Q: What is the starting design, and how does it sit on its target?

A: It is a 64-residue minibinder against a STAS/SEC14 domain-containing protein from an unclassified Nitrobacter.

Target: MIGADLKLITRMRTFGSYAWHSMKSIRVSEVIEILPSPDNVFAIHVSGRLTGEDYDRMLAAIEAKLKAHERIFMFVDMIGFDDMTAEAFRKDISYSFGKLGEWHRFARNALVTDKQWMKLLAKAAALFLPQLQIQTFEPSDRDAAWAWLTGASSSRPTSG

Starting binder: NKLIEKVQETLFELYDKGKAKHMFFFGPQFVVGIVEKALKKNPEPSDEKIDKVVEKIKEIFENL

Predicted complex (target, then binder):
């Protein structure tokens, strides 16, 4: 069963990855848009000011993916993101520390951003925490972000 | 855990200064990774080591 499941999962992932390119996004709030993705990827576009309620909606979707998969990839488009409310920040901190010992479940994290601070953070992560794979991509390089998330077998991103 | 508490306090201080309000999801995730690594090395770090971790976090985020 385990060996057969791996082969089936690999075949389904390849087929699902190809089909999902034709799907349309789903807007779930003024600031949150769920993007088409393979089943083992959480893909989102966040914009504007993220509230505590928005954070709850995002968390529910992330946790559904984690219930179905031991490890997932994250595609987070942050173009147009401004900030978060104090309530959202508090929830973000609480969730983050609640995941102590489980960060390996977020296997690769692609951030689409034009913000310098994100680039500096990714450099720091590569230096201090090589197990925590975070890479930033310019908005013109979204295809490279997807390739890094779904196609790479290397321990290091090719475009970072 | 004293390290976790001090780091959380530090993150809220950074938020109040306007330094962390745009650090959605991956900023705190990065900080938790630093804390996890430190606790794996030393589950009960001294106050001096806690202060060093806190200062490192401040330096990283104040230079972003």
């Amino acid at each position: 069963m385990i060996g057969a499941d791996l082969k089936l999962i690999t075949r389904m992932r390849t087929f699902g990855s190809y089909a999902w390119h034709s799907m349309k996004s789903i807007r779930v709030s003024e600031v949150i848009e769920i993007l088409p993705s393979p089943d083992n990827v959480f893909a989102i576009h966040v914009s504007g000011r993220l509230t505590g309620e928005d954070y709850d909606r995002m968390l529910a979707a992330i946790e559904a993916k984690l219930k179905a998969h031991e490890r997932i990839f994250m595609f987070v488009d942050m173009i147009g993101f401004d900030d978060m409310t104090a309530e959202a920040f508090r929830k973000d901190i609480s969730y983050s520390f609640g995941k102590l010992g489980e960060w390996h479940r977020f296997a690769r994290n692609a951030l689409v951003t034009d913000k310098q601070w994100m680039k500096l953070l990714a450099k720091a992560a590569a230096l201090f925490l090589p197990q925590l794979q975070i890479q930033t991509f310019e908005p013109s390089d979204r295809d490279a972000a997807w390739a890094w998330l779904t196609g790479a077998s290397s321990s290091r991103p090719t475009s970072g | 855990n004293k390290l976790i508490e001090k780091v959380q306090e530090t993150l809220f201080e950074l938020y109040d200064k306007g330094k962390a309000k745009h650090m959605f999801f991956f900023g705190p995730q990065f900080v938790v990774g630093i804390v996890e690594k430190a606790l794996k090395k030393n589950p009960e770090p001294s106050d001096e080591k806690i202060d060093k971790v806190v200062e490192k976090i401040k330096e990283i985020f104040e230079n972003l």

The binder's first helix lies along target F89, I93 and F97. A loop carries binder F24 and F25 into a largely hydrophobic pocket, and the second helix runs between the target's 93–103 and 121–129 stretches. All structures and outcomes here are computed, with no experimental confirmation.

Q: In the first round, do the binder replacements Q8I, Y15F and E36Q reduce affinity?

A: Yes, predicted affinity decreases. I8 keeps the same neighbours, but F15 lacks the hydroxyl that bonded to the backbone of target M84 and A86, and Q36 loses the bond to target G101's backbone. Those losses may explain the drop. The start remains the working design.

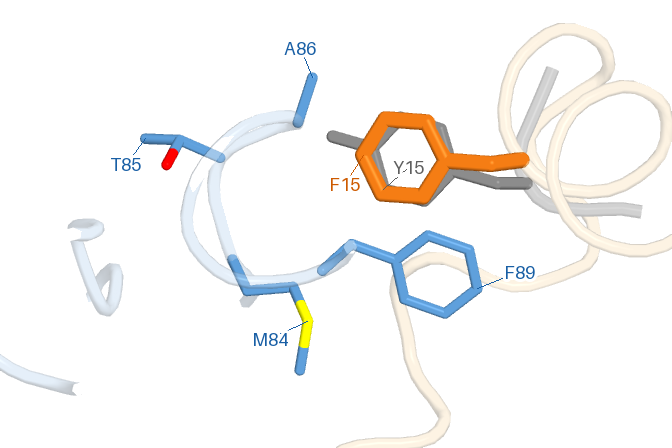
Y15F beside target M84, A86 and F89, with the old side chain gray, the new one orange and target residues blue. These views use one predicted model apiece and draw its polar contacts as dashes; only those that persist from model to model count as bonds in the text.

Q: If it acquires F12Y, Q29M and K56F, which way does binding move?

A: Upward, most likely, and all three are kept. Q29 touched only target W103, while the greasier M29 also reaches A125, L129 and L132, a plausible source of the gain. Y12 retains its predecessor's contacts, and F56 finds no steady partner.

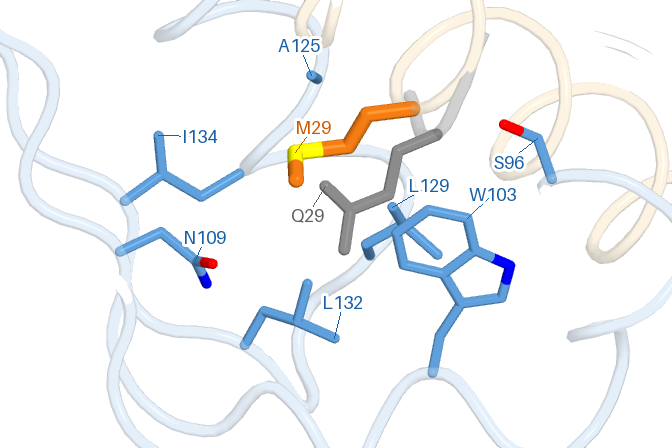
Q29M among target W103, A125, L129 and L132.

Q: Would K21R and F26Y hurt binding?

A: No, they should help, and both join the working design. Y26, starting the second helix, stays against target L111 and adds a hydrogen bond to N109, so its hydroxyl appears to suit a polar spot in the pocket. R21 bonds backbone to backbone with target M84, though it nears the like-charged R49.

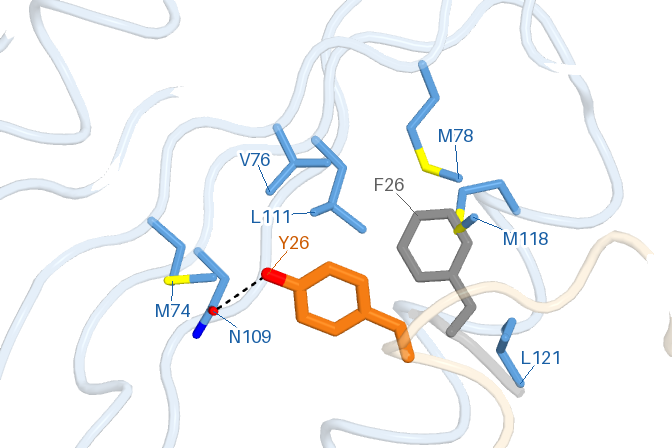
F26Y near target V76, N109 and L111.

Q: Assess whether R21K, H22F and V31Y damage binding.

A: They do; predicted binding suffers, and they are dropped. In the loop, K21 turns to target W117 and loses the M84 backbone bond, while F22 leaves W117 for F89. Y31 has no lasting contact. The rearranged loop may be responsible.

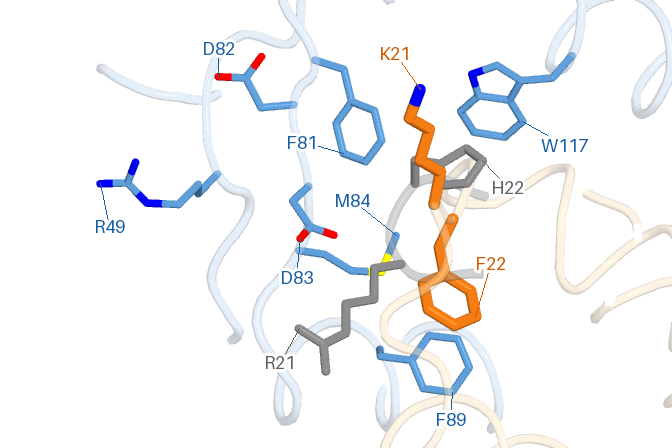
H22F and R21K near target M84, F89 and W117.

Q: Do Y26M, F30W and E36M reduce affinity?

A: Yes, predicted affinity falls sharply. M26 loses the bond to target N109, the bulkier W30 loses target F128, and M36 no longer bonds to target G101. Binder F25 also sheds contacts, so the blame cannot be divided.

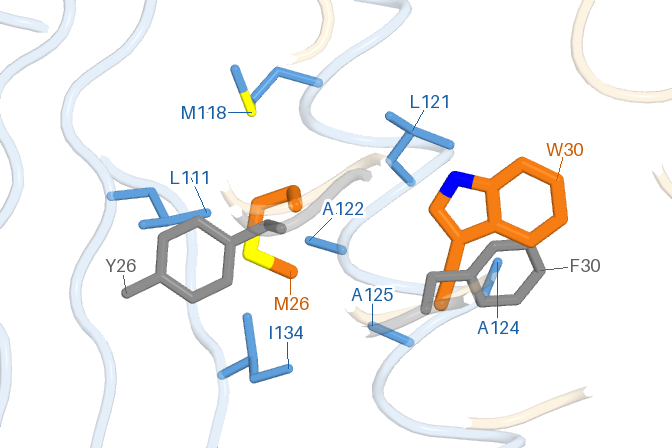
Y26M and F30W near target L111, L121, A125 and I134.

Q: With L11I, F24D and V32T, where does binding go?

A: Downward, most likely. F24 filled a pocket lined by target V46, L50, Y55, M58, M78, F81 and M84. D24 only grazes its edge, and a charged group is a poor match for that oily lining. I11 and T32 keep their neighbours, with T32 hydrogen-bonding to target W103.

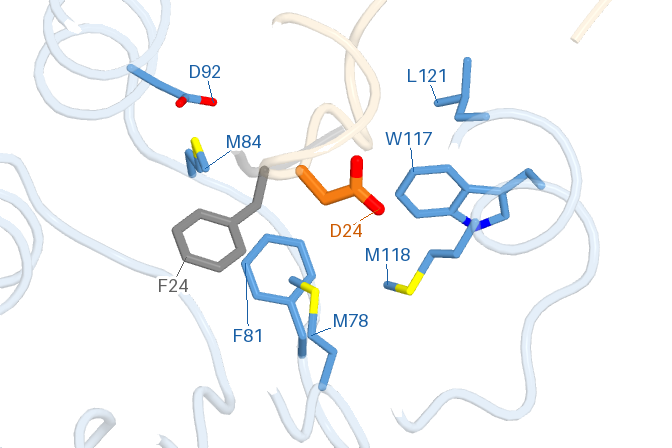
F24D near target M78, F81, M84 and D92.

Q: Would Y26A and F30R hurt?

A: Yes, they are predicted to. A26 is too short to reach target V76, N109 and L111, and binder F25 shifts over to them, abandoning former partners. R30 loses target L121 and F128, a nonpolar surface that probably offers little to a charge.

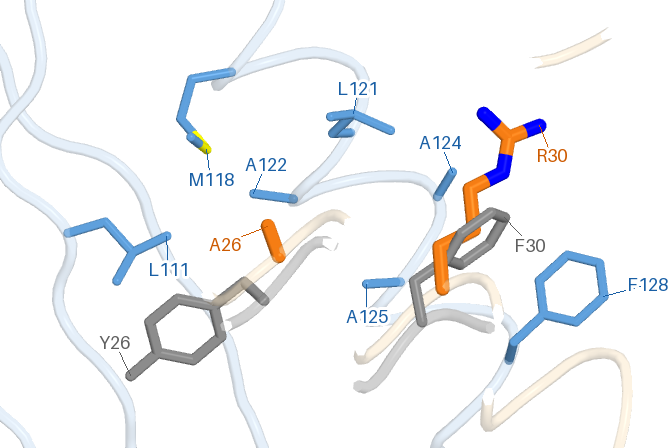
Y26A and F30R near target L111, L121, A125 and F128.

Q: Assess whether Q8V and V31L damage binding.

A: They do in the prediction. V8 touches target I93 and F97 just as Q8 did, and L31 loses only a faint contact with F97. The contacts do not explain this decline.

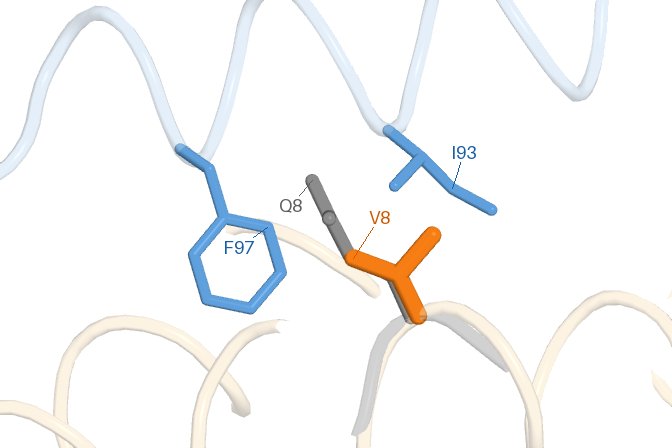
Q8V beside target I93 and F97.

Q: Do I4T, M23D and F24W reduce affinity?

A: Yes, the modelled loss is large. W24 lies outside the pocket, against target F89 and W117, perhaps because it is too big to enter. D23 gains a salt bridge to target K115 and a hydrogen bond to W117, evidently without compensating. T4 still touches target F97, but binder L11 and Y12 lose target F89.

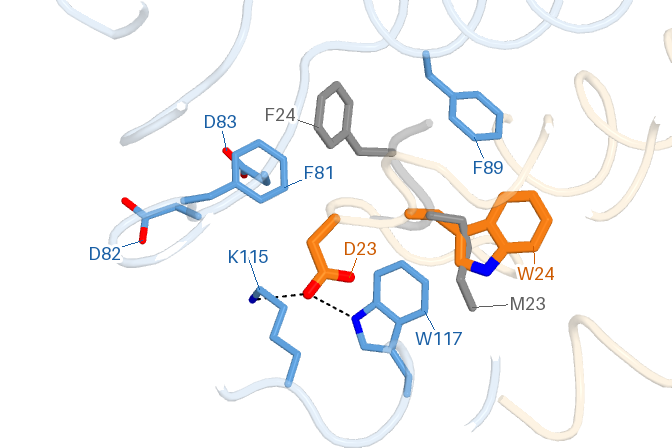
F24W and M23D near target F89, K115 and W117, with the old binder laid onto the new pose.

Q: Suppose the working design takes R21F, Y26L and G27Y. Which way does binding move?

A: Steeply downward, most likely. F21 loses the backbone bond to target M84, and L26 cannot bond to target N109. Y27 puts a ring against target F89 and I93 where there was no side chain. That bulk may displace the loop, since binder F25 loses its backbone bond to target D92.

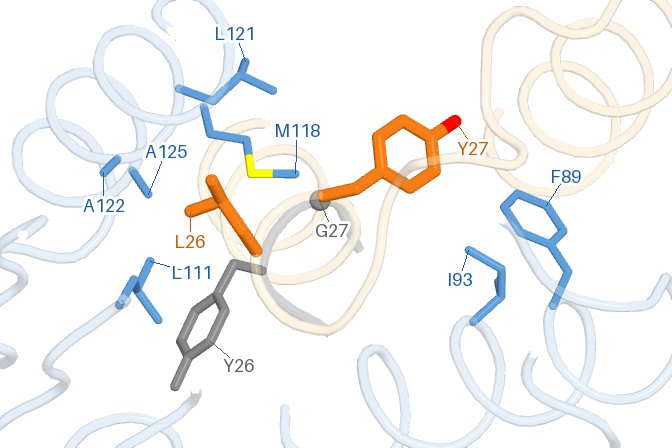
Y26L and G27Y near target F89, I93, L111 and L121.

Q: Would F25M and P28G hurt?

A: No, likely no real effect, and the working design stays. M25 keeps target M74 and the D92 bond, trading the ring's other partners for M58 and V76. G28 gives up the proline's contacts with target D92 and I93, while binder Y26 gains target M78 and I134. Gains and losses may cancel.

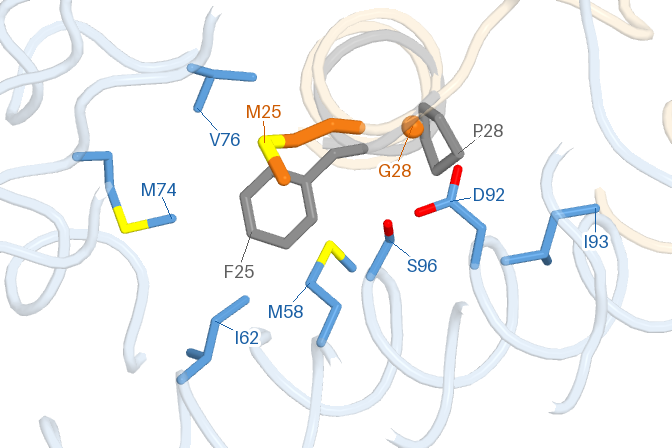
F25M and P28G near target M58, M74, V76, D92 and I93.

Q: Assess whether H22K, F25M and F56K damage binding.

A: They don't; predicted binding improves, and all three carry forward. K22 keeps target W117 and adds D83, whose negative charge should suit lysine. M25 touches only target V76 but retains the D92 bond, and binder Y26 again gains target M78, so a flexible side chain at 25 may let its neighbour settle. K56 restores the original residue, giving up a contact F56 had by now made with target F128. No single replacement can be credited.

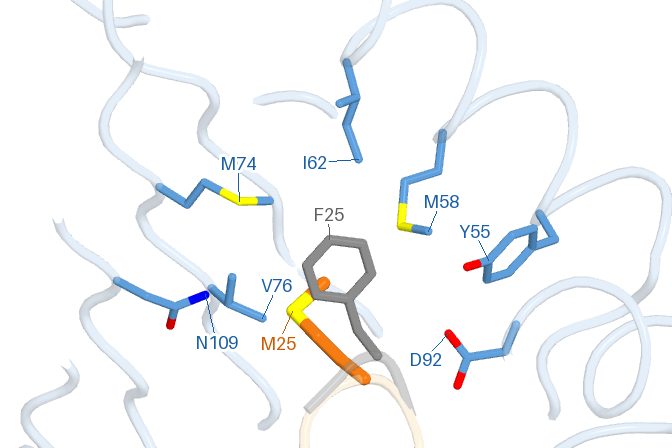
F25M near target M74, V76 and D92.

Q: Do L11V, M23I and F24I reduce affinity?

A: Yes, predicted affinity drops heavily. I24 retains target M78, F81 and M84 but misses V46, L50, Y55 and M58, suggesting that hydrophobicity without reach is not enough. V11 keeps its partners, and I23 adds target L121 to F89.

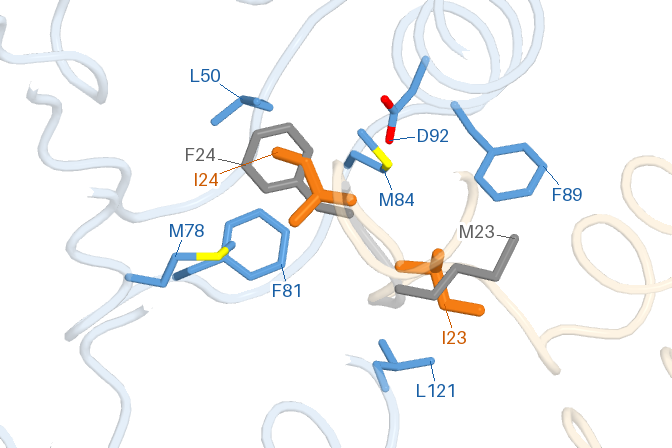
F24I and M23I near target M78, F81, M84 and F89.

Q: With K22V and Y26N, which way does binding go?

A: Far downward, most likely. N26 is polar but apparently too short to bond to target N109, and it only brushes the tyrosine's hydrophobic partners. V22 leaves target D83 and W117 for M84 and F89, and binder R21 loses its backbone bond.

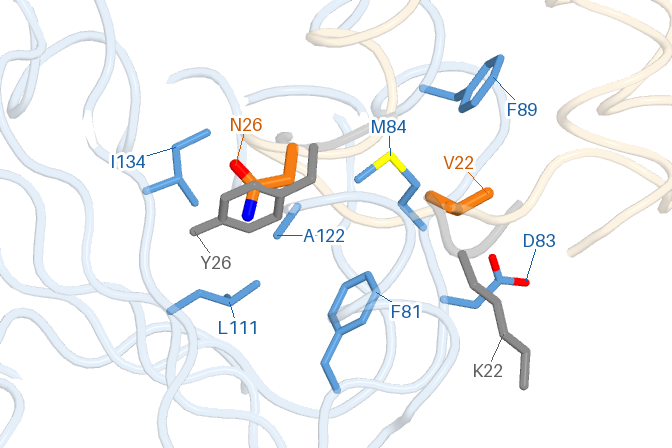
Y26N and K22V near target D83, M84, F89 and L111.

Q: Would Q8I and F30L hurt?

A: No, predicted binding is about level, and neither is adopted. I8 keeps target I93 and F97. L30 loses target L121 but holds A124, A125 and F128. Unlike W30 and R30, it preserves the F128 contact, which may be why it is tolerated.

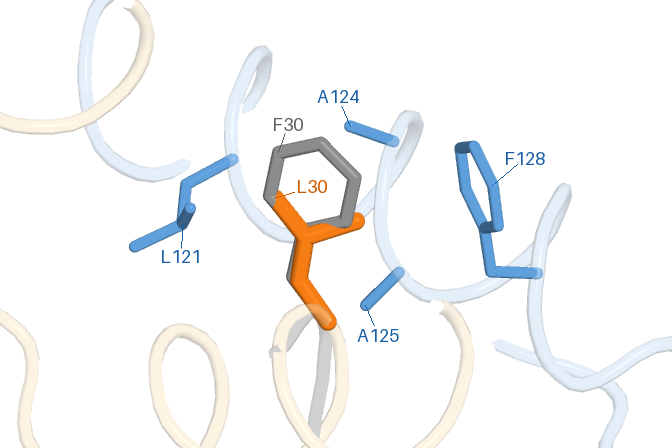
F30L beside target L121, A124, A125 and F128.

Q: Assess whether G27A, G33M and L64F damage binding.

A: They do, severely, in the prediction. A27 makes only faint contact, M33 meets target A125, F128 and L129, and the terminal F64 meets target W117 and L121. Yet the binder's loop loses its M84 backbone bond and D83 contact. The added bulk may keep the binder from seating closely.

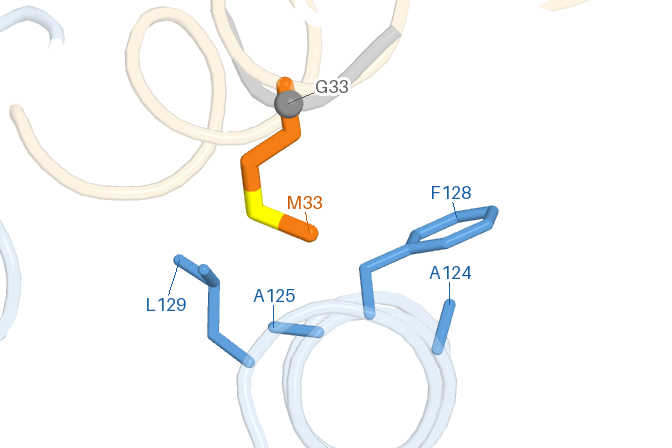
G33M beside target A125, F128 and L129.

Q: Do K22M, F24V and Y26I reduce affinity?

A: Yes, predicted affinity falls a long way. V24 reaches only target M58 and M78. I26 keeps target L111 and A122 but loses the N109 bond, and M22 leaves target D83 and W117 for F89. The short, branched side chains probably underfill the space the rings occupied.

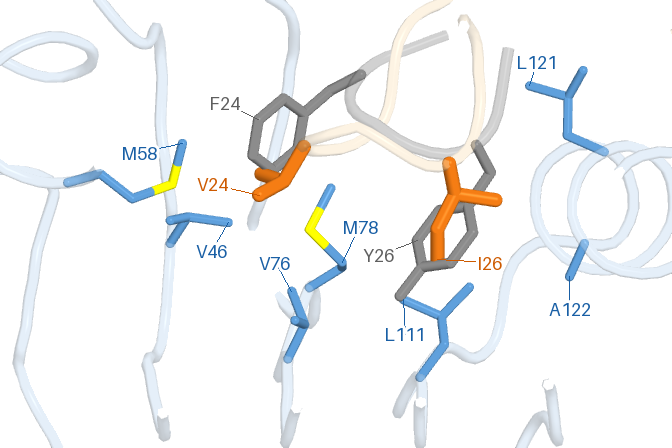
F24V and Y26I near target M58, M78, L111 and A122.

Q: And if the working design acquires F24Q and Y26F?

A: Predicted binding moves sharply downward. Q24 withdraws from the pocket's depths and bonds to target M84's backbone, while binder M25 moves onto target M78, F81 and M84. F26 retains only target L111 and L121, with no hydroxyl for N109. The drop cannot be pinned on either replacement alone.

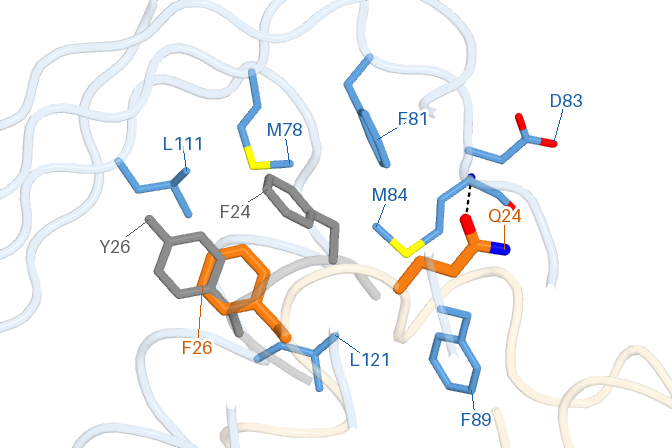
F24Q and Y26F near target D83, M84, F89 and L111.

Q: Which design comes out best overall?

A: The working design from round 12, predicted to bind far better than the start, with a confidently modelled interface. It carries F12Y, K21R, H22K, F25M, F26Y and Q29M.

Final binder: NKLIEKVQETLYELYDKGKARKMFMYGPMFVVGIVEKALKKNPEPSDEKIDKVVEKIKEIFENL

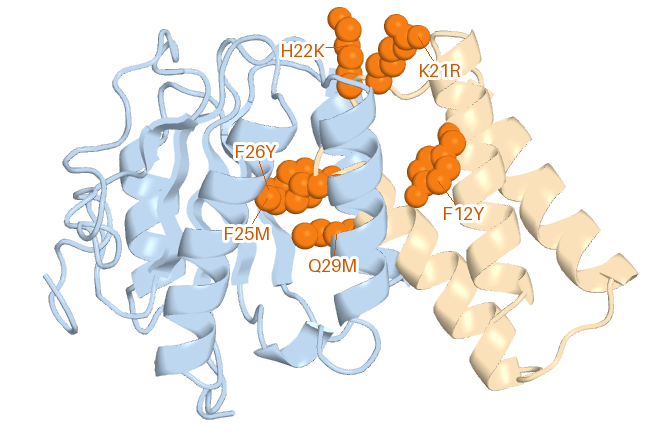
The final complex, with the target pale blue, the binder pale orange and side chains that differ from the start as orange spheres.

Q: What does this target want from a binder?

A: The predictions favor phenylalanine at binder position 24, filling the hydrophobic pocket, and tyrosine at 26, pairing a ring with a hydrogen bond to target N109. Every round that replaced either fared worse, though always alongside other changes. Around them, the favored loop has methionine at 25, lysine at 22 near target D83, and backbone bonds to target M84 and D92.

On the helices, they favor methionine at 29 reaching target L129 and L132, and phenylalanine or leucine at 30 against target F128. Binder L11, Y12 and V32 cover target F89, I93 and F97 between them, and Y15 offers a hydroxyl to the target's backbone.

They argue against charged, polar, shorter or oversized side chains at 24, against losing the hydroxyl or ring at 26, and, more tentatively, against hydrophobic replacements at 22 or added bulk at glycines 27 and 33. New contacts at the rim do not appear to repay an unseated loop.